Scientist: Which surface of the target, a W2 domain-containing protein from Rotaria, does this 70-residue minibinder cover?

The target is: MDPNENLYIRNIVLSYLKTCLINRESQKKTQEDIAKKRMTILNVIIEDKLEAEIQTVYAIQNFVNKLEHPPKIARLLFDIFYDEECITEKAFFEWLKHPDQSETEGHAIVQTSTTDFFTGLQ

The starting binder is: SFLEEIISKLSEEDKKVFKKILEIMPEEKREELEKKIEELAKDDKEDKEFLYSFIKNMINTFKFKAKKNQ

The predicted pose of the binder on its target:
């Protein structure tokens, strides 16, 4: 995928995450329901494009890293994006097994915090 | 439609950019986007605000992408 397309996907996903998660006063469960409801819009852009899905995982990594890894947030986001069929198993495993060396910040911590997610996929 | 309402609120520059984004999309994805926008826009003001923000971000990000391809 064109590097400028990767940036486009990355920025769209980051804006979605900020809109749904950071700027809302609510219980954690309410935030999850709102994110799932709004995922239908994002999914139109992301679904069925493996490279866009992989960029979405990196956007999640960057988002969680900027929040300084709140407990369980990476796992929650992986679950939402997988359950809503925005990111496929193949894309998650590409992110895991073939990490982009320019995107290492936060990767190991997110990987460790999502071990059970990947165990459940196998 | 709510999508038409969003478009009517955009500047003339942003309207042109958004129409180009829609033209580049495969027809099936464009139709799906329009359908999902209308479904999400039902009776919830916060979802309507989200949709407007999402569309504005698509436009702004596309403008940066276009400049870098020159």
């Amino acid at each position: 995928m064109d590097p400028n397309e990767n940036l486009y996907i990355r920025n769209i996903v980051l804006s979605y995450l900020k809109t749904c998660l950071i700027n809302r006063e609510s219980q954690k469960k309410t935030q999850e329901d709102i994110a799932k409801k709004r995922m239908t819009i994002l999914n139109v852009i992301i679904e069925d494009k493996l490279e866009a899905e992989i960029q979405t995982v990196y956007a999640i990594q960057n988002f969680v890293n900027k929040l300084e890894h709140p407990p369980k947030i990476a796992r929650l986001l992986f679950d939402i994006f997988y359950d809503e069929e925005c990111i496929t198993e193949k894309a998650f495993f590409e992110w895991l097994k073939h990490p982009d060396q320019s995107e290492t910040e936060g990767h190991a911590i997110v990987q460790t915090s999502t071990t059970d997610f990947f165990t459940g996929l196998q | 439609s709510f999508l038409e309402e969003i478009i009517s609120k955009l500047s003339e520059e942003d309207k042109k950019v958004f129409k180009k984004i829609l033209e580049i999309m495969p027809e099936e994805k464009r139709e799906e986007l329009e359908k999902k926008i209308e479904e999400l826009a039902k009776d919830d003001k916060e979802d309507k605000e989200f949709l407007y923000s999402f569309i504005k971000n698509m436009i702004n990000t596309f403008k940066f992408k276009a400049k870098k391809n020159q």

Colleague: It covers a largely helical face. The target's I12, I41, V44 and I45 form a hydrophobic patch, bordered by basic K37 and R38, acidic E47, and N4, Y8 and N11. Binder helices 3 and 4 lie against it. All structures and binding effects here are computed predictions, not experimental measurements.

Scientist: Each round alters the template, the best design so far. What do the replacements K36R, E46L and K68F do?

Colleague: Predicted binding is about the same, so the template stays. In helix 3, binder R36 gains a hydrogen bond to the target's T40 backbone and a salt bridge to E47, while binder E32 leaves target V44. The other two positions, in helix 4, still only graze the target.

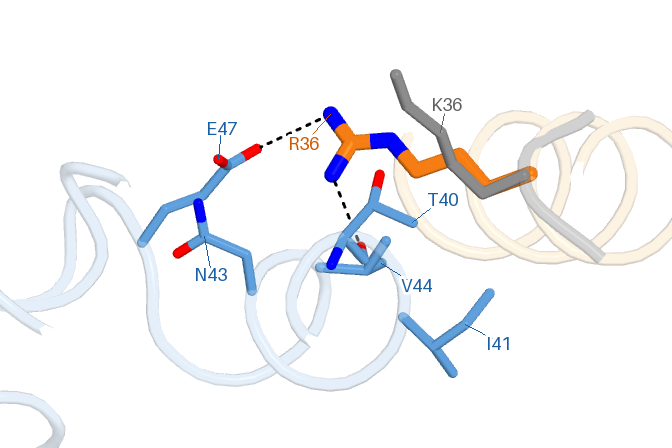
K36R beside target T40, V44 and E47, with the old side chain gray, the new one orange and target residues blue. Only one of the repeated predictions is pictured each time, with dashes for its possible hydrogen bonds; only those that persist from model to model count as bonds in the text.

Scientist: What about K29R with T61Q?

Colleague: Predicted binding is stronger, and both enter the template. In helix 3, binder R29 trades a salt bridge for hydrogen bonds to the target backbone at V44 and E47. In helix 4, Q61 keeps threonine's contact with target Y8, reaches I12 and hydrogen-bonds to N11. Longer polar side chains may suit both edges, though their contributions cannot be separated.

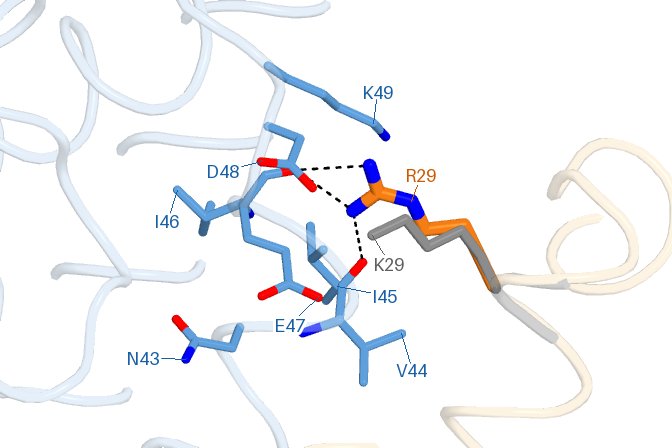
K29R with target V44, E47 and K49.

Scientist: And I37M with Q61Y?

Colleague: That is a large predicted loss. Binder M37 meets target I41, but Y61 lies against target E5 and Y8, giving up N11 and I12. The rigid ring may fit poorly where glutamine's amide bonds.

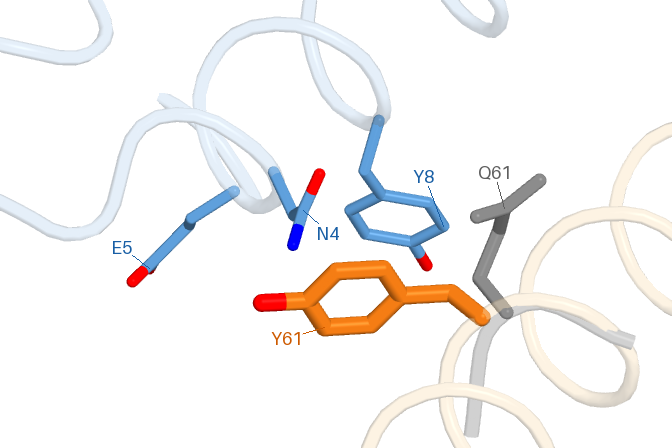
Q61Y near target N4, E5 and Y8, with the old binder overlaid on the new pose.

Scientist: How do E46V and K68Y fare?

Colleague: They are expected to hurt badly. Binder position 46 loses the template's backbone hydrogen bond to target R38, Y68 makes no lasting contact, and binder D47 loses its bridge to target K37. Since other hydrophobic replacements here are tolerated in the first round, the contacts do not fully explain this.

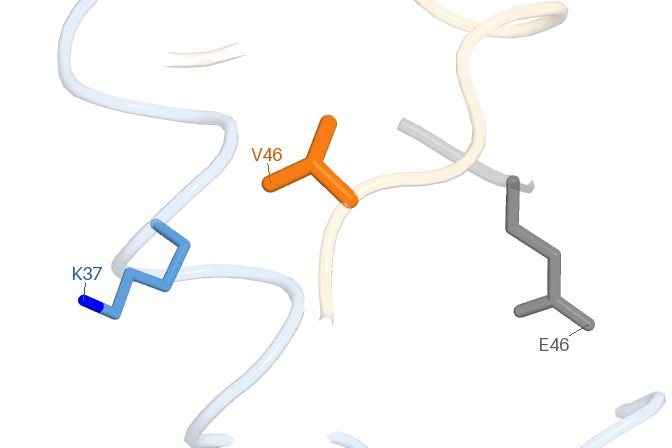
E46V near target K37, with the old binder overlaid on the new pose.

Scientist: What happens with E32T, D47W and N69H?

Colleague: Predicted binding is far weaker. Binder H69 preserves the hydrogen bond to target N4, but T32 leaves target V44, and tryptophan in helix 4 forfeits aspartate's salt bridges to target K37 and R38. Losing that charge pairing plausibly contributes.

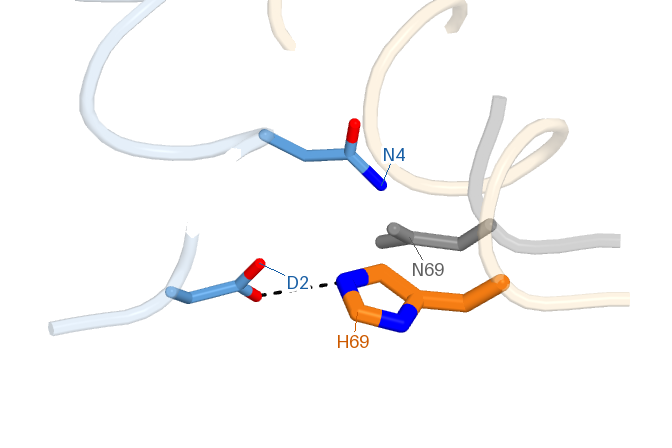
N69H beside target D2 and N4.

Scientist: And L40F with F62I?

Colleague: A large loss is predicted. In helix 3, binder F40 touches target K37, R38 and I41 as leucine does, and I62 meets target Y8 and N11. However, the binder shifts and its R29 loses packing against target V44 and E47, perhaps to accommodate the bulkier ring.

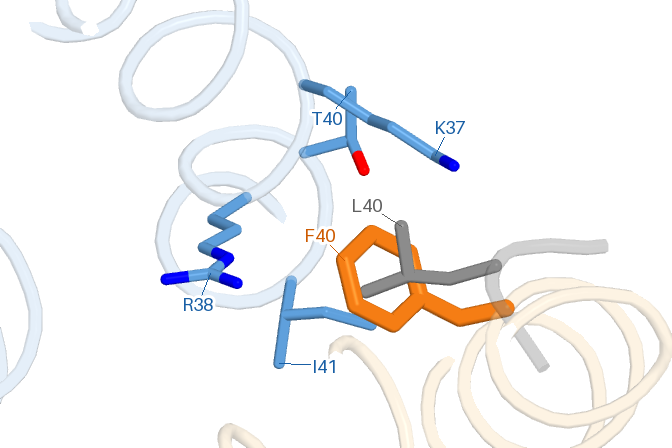
L40F among target K37, R38 and I41.

Scientist: What of R29M, D44H and D47R?

Colleague: Predicted binding is much weaker, with no reliable placement of the binder. Methionine cannot make arginine's hydrogen bonds, and removing acids from the loop and helix 4 while adding a positive charge probably suits target K37 and R38 poorly.

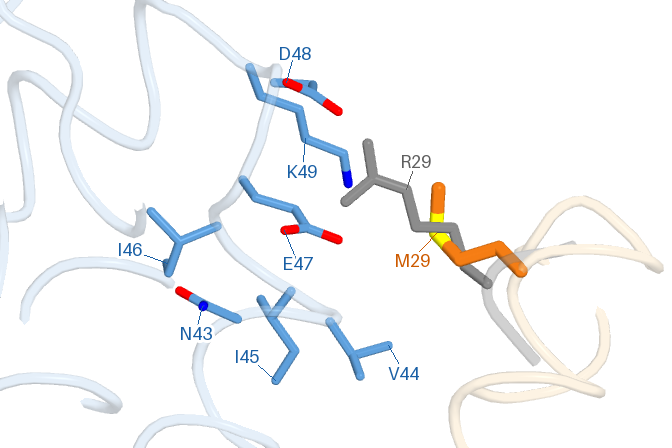
R29M near target V44 and E47, with the variant overlaid on the earlier design's pose.

Scientist: How about K36R, D43S and F50W?

Colleague: They bring a predicted gain, and all join the template. Binder R36 bonds to the target's T40 backbone and pairs with E47. At the end of helix 3, S43 hydrogen-bonds to target K37, which aspartate hardly reaches. In helix 4, W50 keeps phenylalanine's packing against target Y16, R38 and I41, and its ring NH allows a hydrogen bond to T19.

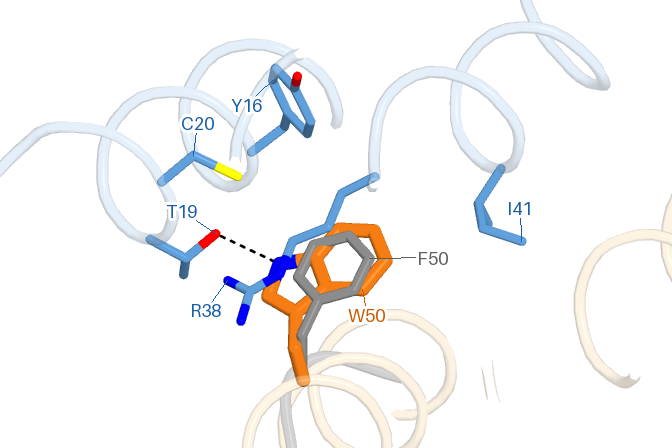
F50W with target Y16, T19, R38 and I41.

Scientist: What do L40V and D47E do?

Colleague: They are expected to hurt. Binder E47 still pairs with target R38 and reaches target K29, but V40 retains only target I41, losing K37 and R38. Valine may be too short to span that site.

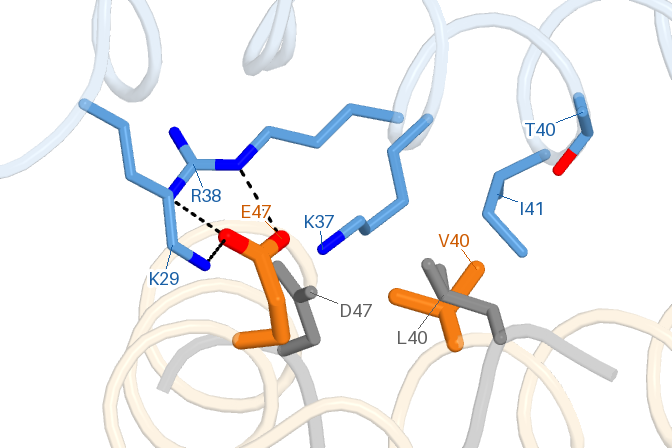
D47E and L40V near target K29, K37, R38 and I41.

Scientist: And L40V with A41V and N60L?

Colleague: Predicted binding is weaker here too. Binder positions 41 and 60 make no lasting contact before or after, while V40 again holds only target I41. The shared replacement strengthens the case for leucine's reach.

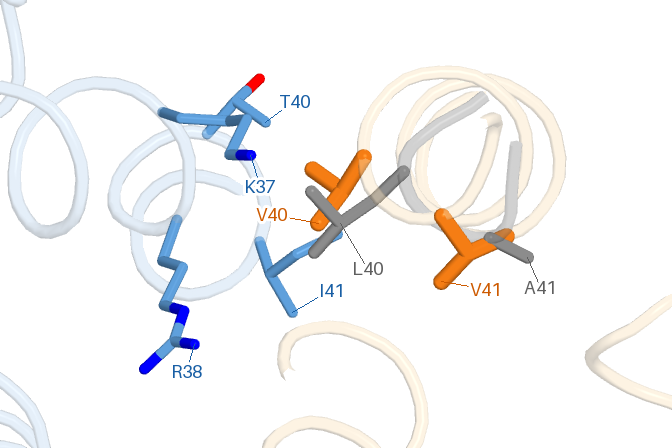
L40V and A41V near target K37, R38 and I41.

Scientist: What comes of L33F, R36S and D47T?

Colleague: The predicted loss is large. Binder F33 adds contact with target I41, but S36 loses the bonds to target T40 and E47, and T47 replaces its salt bridges with a hydrogen bond to target R38. Extra packing apparently cannot make up for the lost polar interactions.

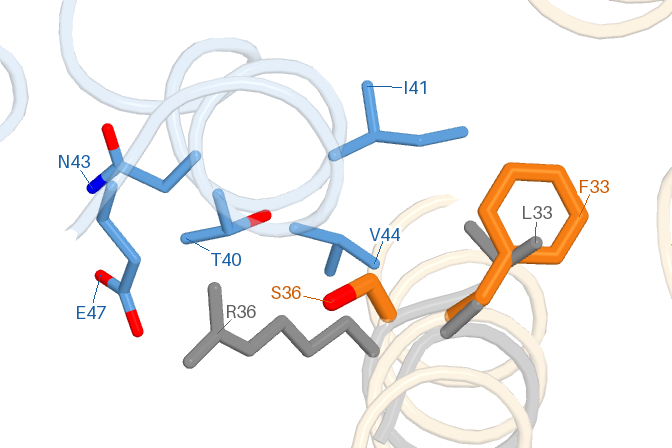
R36S and L33F beside target T40, I41, V44 and E47.

Scientist: How do M58L, F62Q and K68A compare?

Colleague: Predicted binding is essentially unchanged, and the template stays. Binder L58 covers target I12 and I45 as methionine does, suggesting either hydrophobic side chain serves. Binder position 62 remains peripheral, and A68 loosens contact with target N4.

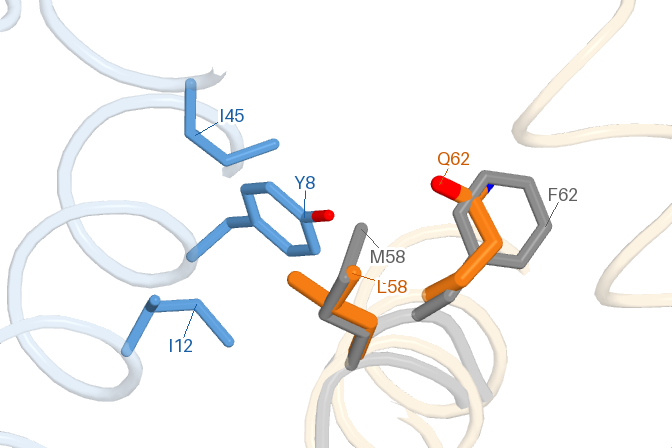
M58L and F62Q with target Y8, I12 and I45.

Scientist: What about L40A, K68S and N69L?

Colleague: They are expected to hurt greatly. Binder A40 loses leucine's packing against target K37, R38 and I41, probably leaving a gap. At the binder's tip, S68 only brushes target N4 and L69 cannot keep the hydrogen bond to it, so the cost may be shared.

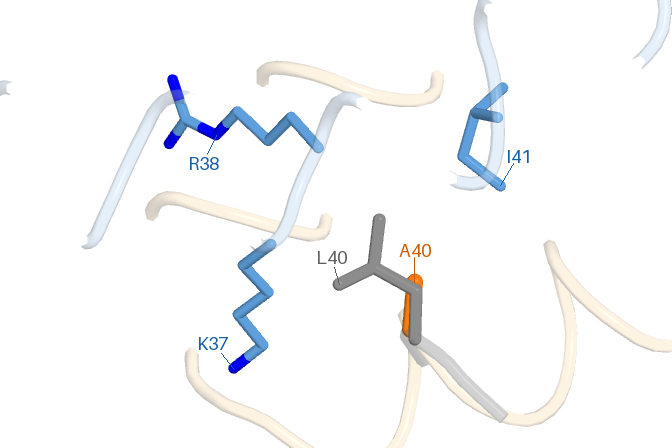
L40A beside target K37, R38 and I41.

Scientist: And R36K, W50F and F54L?

Colleague: Predicted binding is far weaker. Binder K36 loses the bonds to target T40 and E47, and F50 loses target T19 and I41. In the middle of helix 4, L54 keeps target I41 and I45 but misses I12 and L42, suggesting leucine covers the patch less well than a ring.

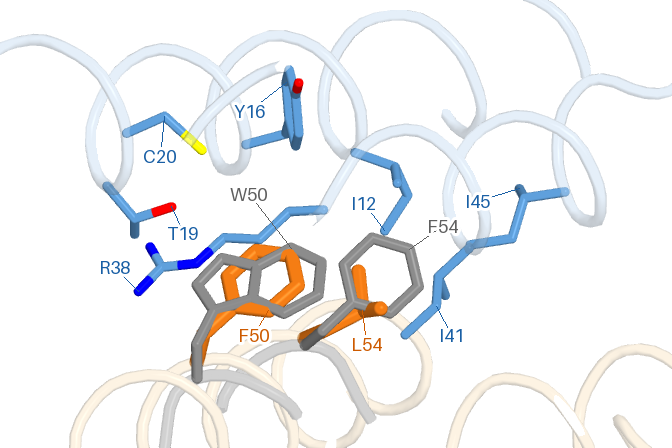
W50F and F54L with target I12, Y16, T19, I41 and I45.

Scientist: What does W50F do alongside F62Q?

Colleague: Little change is predicted, so neither is kept. Binder F50 still rests against target Y16, R38 and I41, and Q62 only skims target Y8. Tryptophan's hydrogen bond to target T19 therefore seems dispensable.

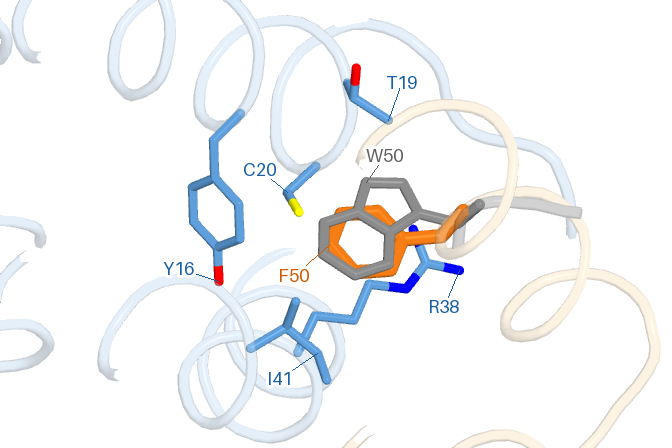
W50F beside target Y16, T19, R38 and I41.

Scientist: How about L33V, L40D and F64Y?

Colleague: That round gives a large predicted loss. Binder D40 hydrogen-bonds to target T40 but abandons R38 and I41. Binder V33 loosens contact with target V44, and position 64 stays off the interface. Despite the nearby positive charges, binder position 40 seems to need a nonpolar side chain.

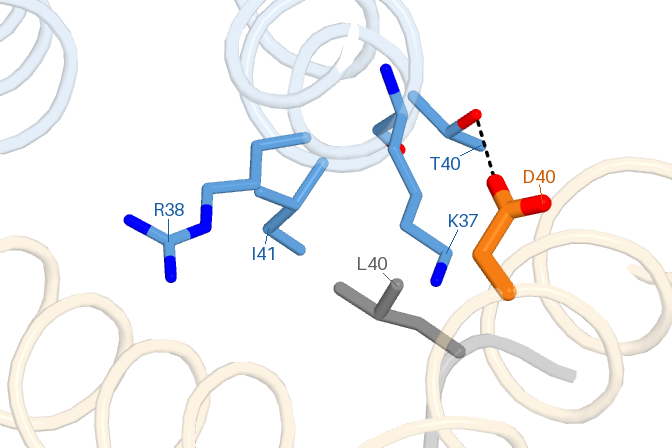
L40D among target K37, R38, T40 and I41.

Scientist: What follows from R29D, F54L and N57H?

Colleague: Predicted binding is weaker. Binder D29 pairs with target K49 but loses arginine's backbone bonds, and L54 scarcely reaches the hydrophobic patch. Binder H57 moves its hydrogen bond from target S15 to the N11 backbone. The new contacts apparently fall short of those surrendered.

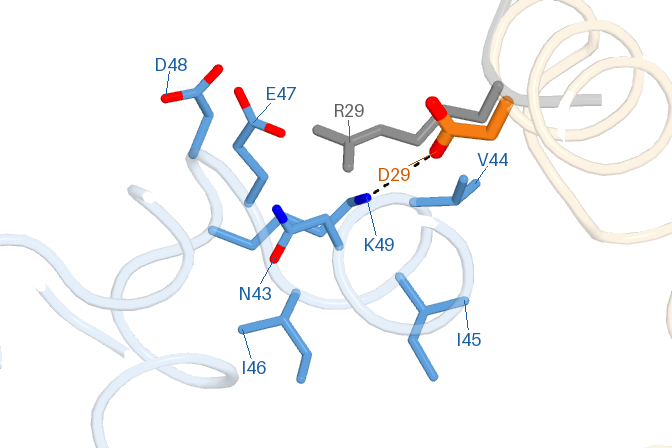
R29D near target V44, E47 and K49.

Scientist: And D47E with W50F?

Colleague: Predicted binding holds about level, leaving the template in place. Binder E47 keeps the salt bridge to target R38 and lies against K37, while F50 preserves the aromatic packing. Either acid seems acceptable, which again points to valine in the earlier L40V and D47E round.

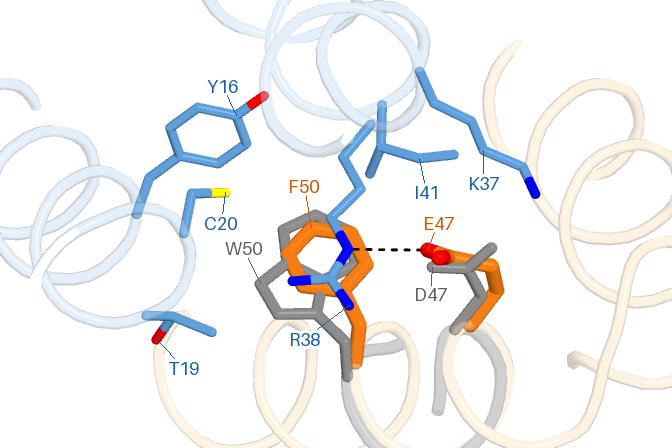
W50F and D47E with target Y16, T19, K37 and R38.

Scientist: Which design is best overall?

Colleague: The one carrying K29R, K36R, D43S, F50W and T61Q, with far stronger predicted binding than the start and a confidently modelled interface: SFLEEIISKLSEEDKKVFKKILEIMPEERREELEKRIEELAKSDKEDKEWLYSFIKNMINQFKFKAKKNQ

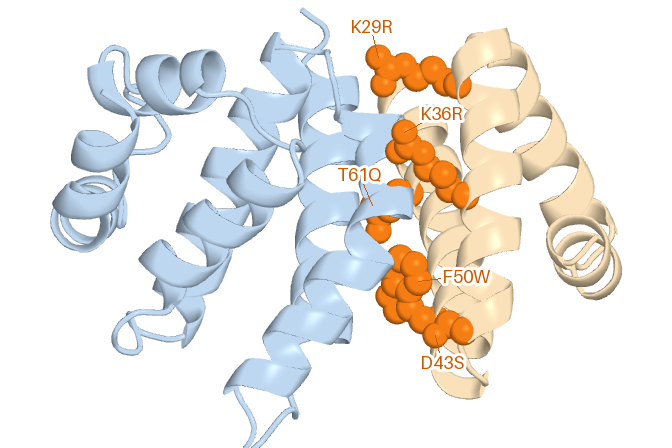
The whole final complex, target pale blue and binder pale orange, with side chains that differ from the start as orange spheres.

Scientist: So what does this target want from a binder?

Colleague: The predictions favor a well-fitted hydrophobic center. On the binder, that means leucine at 40, phenylalanine at 54, tryptophan or phenylalanine at 50, and methionine or leucine at 58. Around it, they favor an acid at binder 47 facing target K37 and R38, arginines at binder 29 and 36 bonding to the target backbone, and glutamine at binder 61 reaching target N11. Binder S43 may also contribute. These are inferences from grouped replacements, and R36 brings no predicted gain in its first combination.

The predictions argue against shrinking, enlarging or charging binder L40, removing the acid at 47, trimming F54, or putting tyrosine at 61.